# Side-chain requirements of a minibinder against an archaeal tautomerase

The binder covers a largely acidic surface of its target, an archaeal tautomerase enzyme, where the end of a helix meets several loops. Glutamates and an aspartate lie among prolines and exposed backbone, offering charged, nonpolar and hydrogen-bonding partners. All structures and changes in binding described here are computational predictions, not measurements.

Target sequence: MPHLQFEVTEPLAATELQSFAAWVTDHYAEVMDTGTGHVGVTVRDEAHLALGRAGPEEPVALLNADIRAGRALDQRREFAVAVLGEMADRWGVPTGNAYVVYTEHPGEDFHLQEGALDSWADEEADDGPV

Starting minibinder, 73 residues: SEEEEAARRRRVLAAEARLRAREMGFRFVKLVVKDGLIYQVLRDKNGNYILLVVSAEGVEAYPITEEEAEAVQ

Here is the predicted structure of the unmutated complex.
């Protein structure tokens, strides 16, 4: 269900974008205890962005993660740390030049072909539908 | 502008060089941008370090020691 939007200053080949999106999809599903089928990933390379601590030519990356509410803080941190490491390893973005912002939404605010999901509540956290 | 195009060329060359080094088993350690050059330090699983120095004109690769890698800044 999430939409994970990455913006990075660095140019990326199409195969790198595809490989990264696949990795993110699998890793999100594993850490957040959900399936892969409804994980949306956008990667925008060669983005015009700045971070106050980064010099003008230093690589920068941002992740805006629109996710279903109900994921624990430990899950969100684990995913964020893994993503920061992967962007450094693949794209040369120093981990201090990247960060992740989560925006949580009730499940009903995600509309899929199957229809809107019920609100993601604590009683559903165990196996999470999608 | 000419400087914007040179900066983009440096980033493209750095990305290509990093991808090639990654294929050889080297992983990212740090990156420093200084005086129109991109310095990338990478390390393999055996602890061997390399330094990539990237300009708009090309990439130079140097084997370096751990002490030299730590000193890059």
């Amino acid at each position: 269900m999430p939409h994970l939007q990455f913006e990075v200053t660095e140019p990326l080949a199409a195969t790198e974008l595809q490989s990264f999106a696949a990795w993110v999809t699998d890793h999100y599903a594993e850490v957040m205890d959900t399936g892969t089928g409804h994980v949306g990933v956008t990667v925008r390379d060669e983005a015009h962005l700045a971070l106050g601590r980064a010099g003008p030519e230093e690589p920068v990356a941002l992740l805006n993660a629109d996710i279903r509410a109900g994921r624990a803080l430990d899950q969100r941190r684990e995913f964020a740390v893994a993503v920061l490491g992967e962007m450094a390893d693949r794209w040369g973005v120093p981990t201090g030049n990247a960060y992740v912002v989560y925006t949580e939404h009730p499940g009903e605010d995600f509309h899929l072909q199957e229809g809107a999901l019920d609100s993601w509540a604590d009683e559903e956290a165990d196996d999470g539908p999608v | 502008s000419e400087e914007e195009e040179a900066a983009r060329r440096r980033r493209v060359l750095a990305a290509e060089a990093r991808l090639r080094a990654r294929e050889m088993g080297f992983r990212f350690v740090k990156l420093v941008v200084k005086d129109g050059l991109i310095y990338q330090v990478l390390r393999d699983k055996n602890g061997n370090y390399i330094l990539l120095v990237v300009s708009a004109e090309g990439v130079e690769a140097y084997p370096i020691t751990e002490e030299e890698a730590e000193a890059v800044q």

The binder meets this surface with its first helix and first strand. The helix runs past target loop residues P11, E46 and E57 and reaches the helix end at D89 to W91. The strand lies against target residues E57 to P59 and A88, D89, G92 and P94. Each mutant is made from and compared with the reference, the best design so far, which is initially the starting sequence.

## The first strand at target D89 and P59

With R27->E, in the binder's first strand, the modelled interface deteriorates. R27 forms a salt bridge with target D89 in the reference, whereas the mutant cannot be placed reliably on the target. Glutamate would put one carboxylate beside another, so repulsion is a plausible cause.

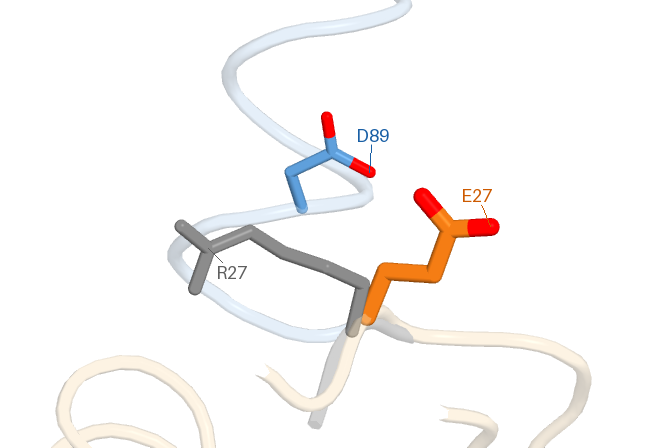
R27->E is shown beside target D89, with the old side chain in gray, the new one in orange and the target residue in blue. In every panel, a dashed line is a polar contact in that particular model; the description keeps to bonds found in a majority of the models.

The modelled interface also deteriorates with L31->E, further along the strand. The leucine rests against the ring of target P59, and no dependable binding geometry emerges with glutamate. A carboxylate is probably a poor substitute in this nonpolar contact, particularly beside an acidic loop.

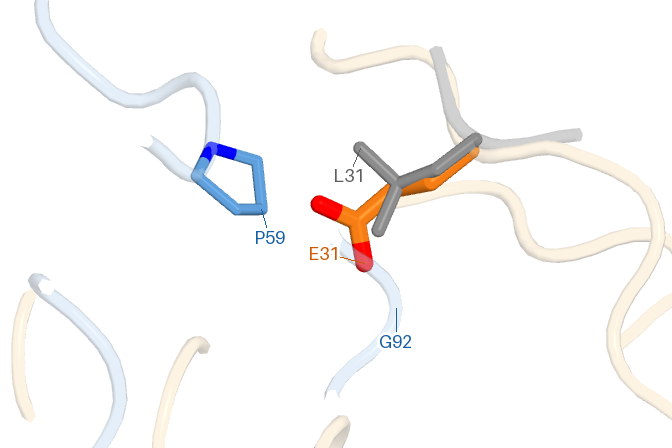
L31->E is laid onto the reference pose, with target P59 and G92.

The opposite charge, L31->R, likewise makes the modelled interface deteriorate. The leucine contact with target P59 is given up, and the binder's position becomes uncertain. Since both charges fare poorly, the loss of nonpolar packing seems a better explanation than the sign of the charge.

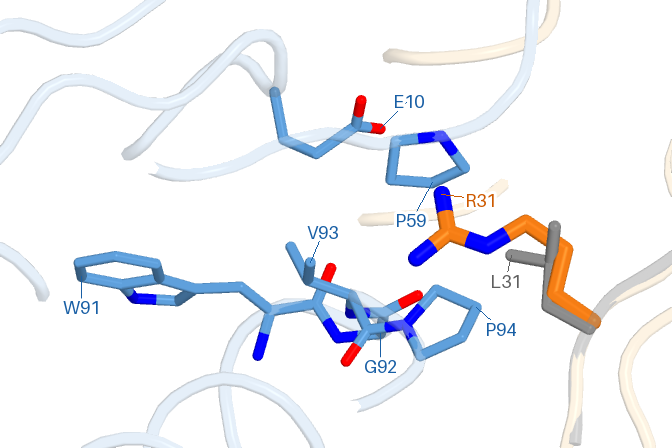
L31->R is laid onto the reference pose, among target E10, P59 and W91 to P94.

## The flanks at target E10, P11 and D89

R11->K, in the binder's first helix, improves the modelled interface. The arginine lies against target P11; the lysine keeps that contact, packs against target E10 and forms a salt bridge with it. Binder R8 also gains packing against target E46. Because the charge is unchanged, the benefit probably comes from geometry, with the shorter side chain placing its charge nearer the carboxylate. This mutant becomes the reference.

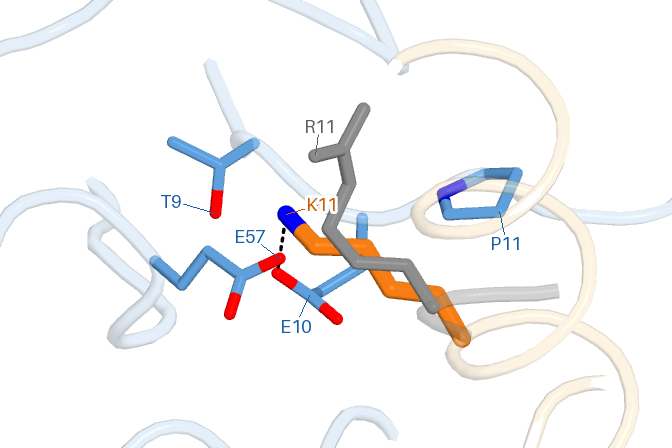
R11->K is shown with target T9, E10, P11 and E57.

On this background, R27->N in the first strand causes the modelled interface to deteriorate. R27 now only grazes target D89, yet the asparagine mutant has no well-defined placement. So slight a contact does not explain the result, although longer-range attraction between arginine and the acidic surface may contribute.

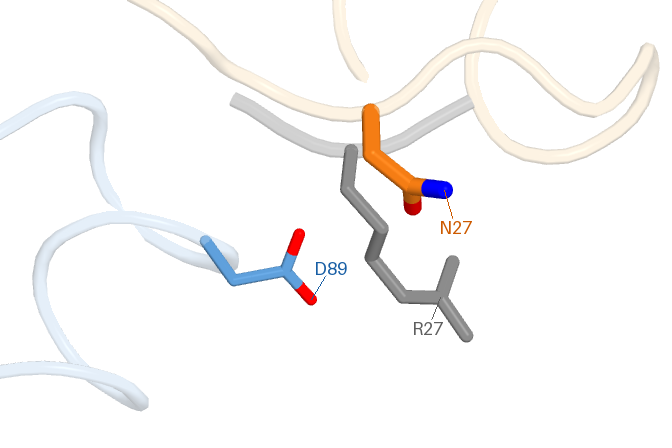
R27->N is shown beside target D89.

When R27->E is repeated with K11 present, the modelled interface deteriorates sharply. The arginine again has only a marginal contact with target D89 to lose, but no reliable complex is predicted without it. That reversing the charge costs more than neutralizing it is consistent with an electrostatic role.

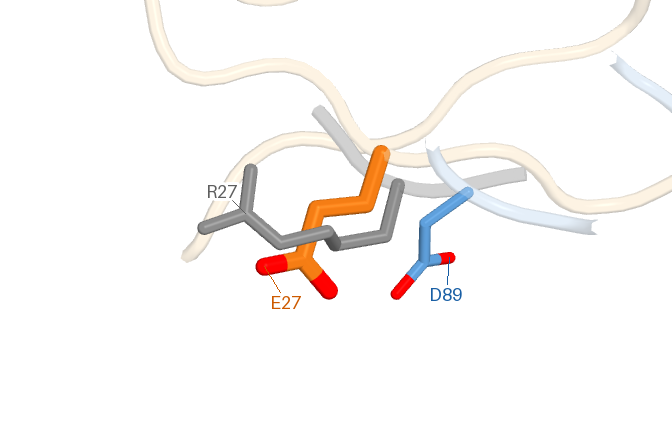
R27->E is shown beside target D89.

A large deterioration of the modelled interface follows K11->E in the first helix. The lysine packs against target E10 and P11 and pairs with the E10 carboxylate, whereas the mutant has no settled orientation. Glutamate would turn that attraction into repulsion, which probably accounts for part of the loss.

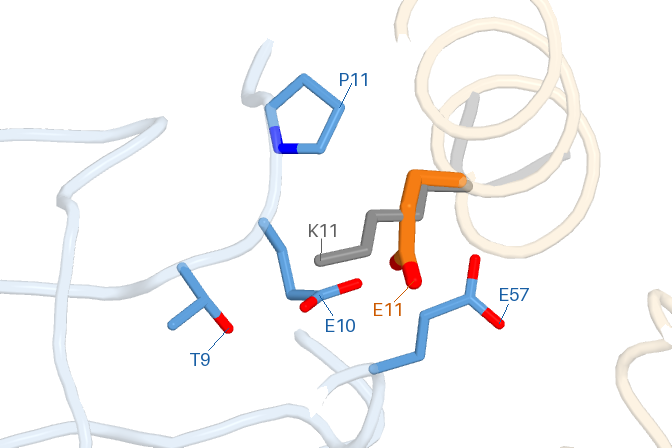
K11->E is laid onto the reference pose, with target T9, E10, P11 and E57.

## The binder's periphery and its contacts with the target loops

A71->R, in the binder's second helix, leaves the modelled interface essentially unchanged. Neither alanine nor arginine makes a persistent target contact here. A backbone hydrogen bond appears between binder F28 and target D89 without an overall gain, and the mutation is not carried forward.

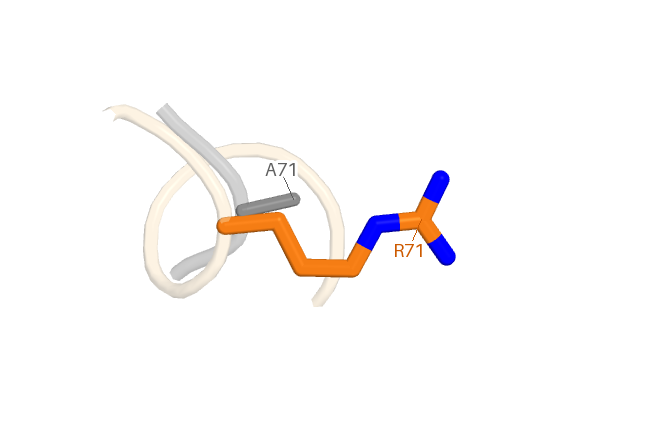
A71->R is shown with no target residue close enough to be drawn.

With L31->N in the first strand, the modelled interface deteriorates severely. Leucine's packing against target P59 gives way to an uncertain arrangement of the two chains. Asparagine is uncharged and broadly similar in shape, which suggests that polarity is unwelcome here even without a charge.

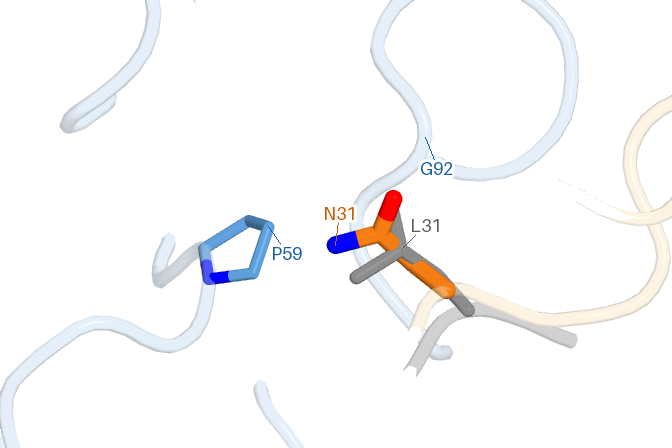
L31->N is shown with target P59 and G92.

The modelled interface deteriorates greatly with R8->D, early in the first helix. R8 both lies against target E46 and forms a salt bridge with it, while the aspartate mutant cannot be positioned with confidence. Aspartate has much less reach and the same charge as E46, and either property could be responsible.

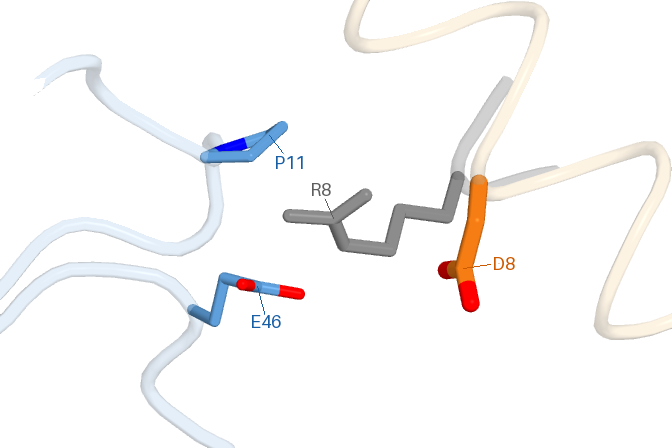
R8->D is laid onto the reference pose, with target P11 and E46.

E57->D, in a loop of the binder, makes no appreciable difference to the modelled interface. This residue, distinct from the target's own E57, has no lasting target contact in either form, and its charge is conserved. The backbone hydrogen bond from binder F28 to target D89 appears again, but the reference stays as it is.

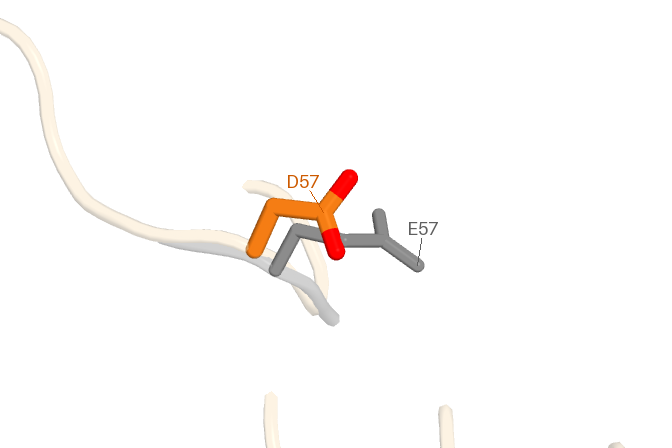
Binder E57->D is shown with no target residue near enough to be drawn.

Back in the first helix, K11->N makes the modelled interface deteriorate markedly. The lysine's salt bridge with target E10 and its packing against target E10 and P11 are replaced by no trustworthy binding mode. As a neutral residue also fares badly, repulsion alone is unlikely to explain the glutamate result. The position appears to need a long, positive side chain, with lysine fitting better than arginine.

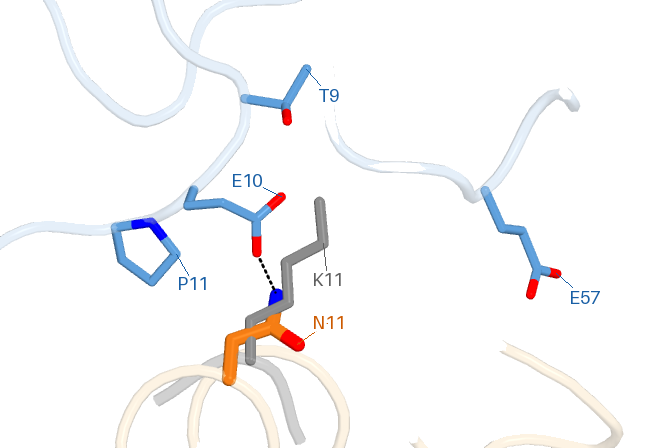
K11->N is shown with target T9, E10, P11 and E57.

## The end of the target helix and the neighbouring prolines

F28->L, in the first strand, brings a steep deterioration of the modelled interface. The phenylalanine covers target A88, G92 and P94, where the helix turns into a loop, and with leucine the binder's placement is unresolved. Hydrophobicity alone seems insufficient: a broad, flat ring can probably span these small residues in a way that a branched side chain cannot.

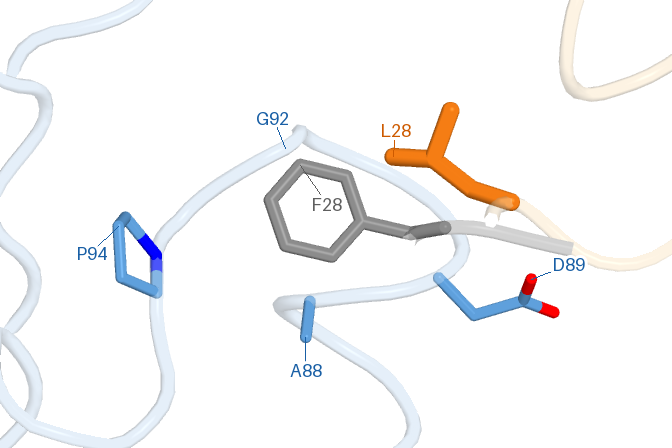
F28->L is shown with target A88, D89, G92 and P94.

With L42->R, in the binder's second strand, the modelled interface improves greatly. The leucine has no consistent target contact, but the arginine reaches target D89, forming a salt bridge with its side chain and a hydrogen bond to its backbone. Binder R22 also gains packing and a salt bridge with D89, and binder K11 gains a hydrogen bond to the backbone of target T9. Packing is lost between binder R8 and target E46, and between binder R18 and target G92. Arginine's length and hydrogen-bond donors apparently recruit an unused position into the interface. The new reference carries both K11 and R42.

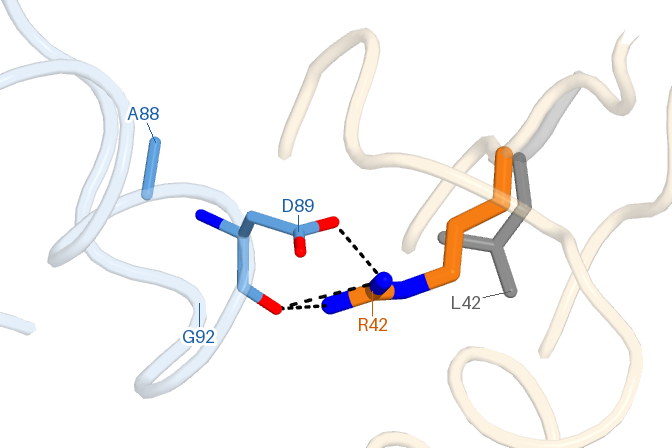
L42->R is shown with target A88, D89 and G92.

The modelled interface deteriorates strongly with L31->W in the first strand. Leucine still sits against target P59 in the reference, whereas tryptophan yields no convincing complex. The indole is largely nonpolar but may be too bulky for the space. Together with the charged and polar substitutions, this suggests that both size and nonpolar character matter here.

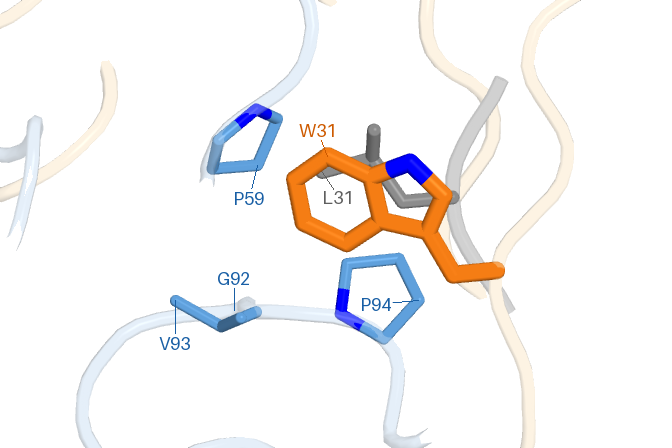
L31->W is shown with target P59, G92, V93 and P94.

R18->N, in the first helix, improves the modelled interface. The arginine hydrogen-bonds to the backbone of target R90 and W91 and packs against W91; asparagine retains only the bond to the W91 backbone. Elsewhere, binder K11 loses its hydrogen bond to target T9, and binder R22 and R42 lose their salt bridges with target D89. These losses do not explain the improvement, though a shorter side chain may make the remaining bond at less cost in flexibility. The mutation is kept.

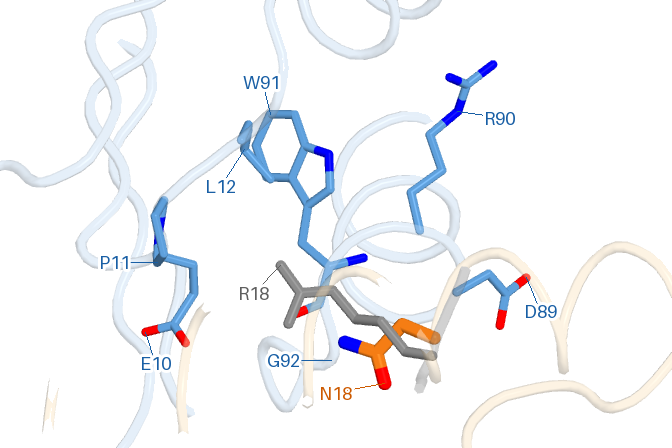
R18->N is shown with target E10 to L12 and D89 to G92.

## The interface as a whole

The best design combines R11->K, L42->R and R18->N. Its modelled interface is confidently predicted and greatly improved over that of the starting design.

Final sequence: SEEEEAARRRKVLAAEANLRAREMGFRFVKLVVKDGLIYQVRRDKNGNYILLVVSAEGVEAYPITEEEAEAVQ

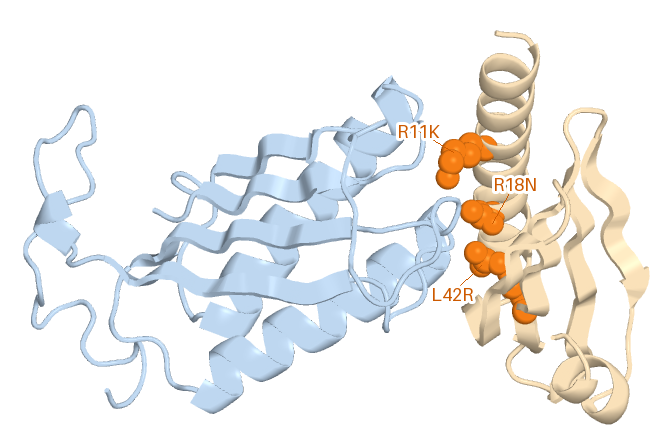
The final complex is shown with the target in pale blue, the binder in pale orange and the changed binder side chains K11, N18 and R42 as orange spheres.

The predictions favor long, positive side chains placed opposite particular target carboxylates. In the final model, binder R8 pairs with target E46, binder K11 with target E10, binder R22 with target E86 and binder R27 with target D89. Lysine is preferred to arginine at position 11. At the end of the target helix, the predictions favor hydrogen-bond donors of suitable reach: arginine at binder position 42 for the D89 backbone, and asparagine at position 18 for the W91 backbone.

The target's prolines are predicted to suit nonpolar partners of particular shapes, namely the aromatic ring of binder F28 over target A88, G92 and P94, and the medium-sized binder L31 against target P59. Binder V12 and V33 add packing against target P11 and target E57 and E58, respectively, although they, like R22, are untested by mutation.

The predictions argue against an acidic residue at binder position 8, 11 or 27, asparagine at 11 or 27, leucine in place of the ring at 28, and charged, polar or very bulky side chains at 31. Positive charge added away from the interface, as at position 71, brings no predicted benefit.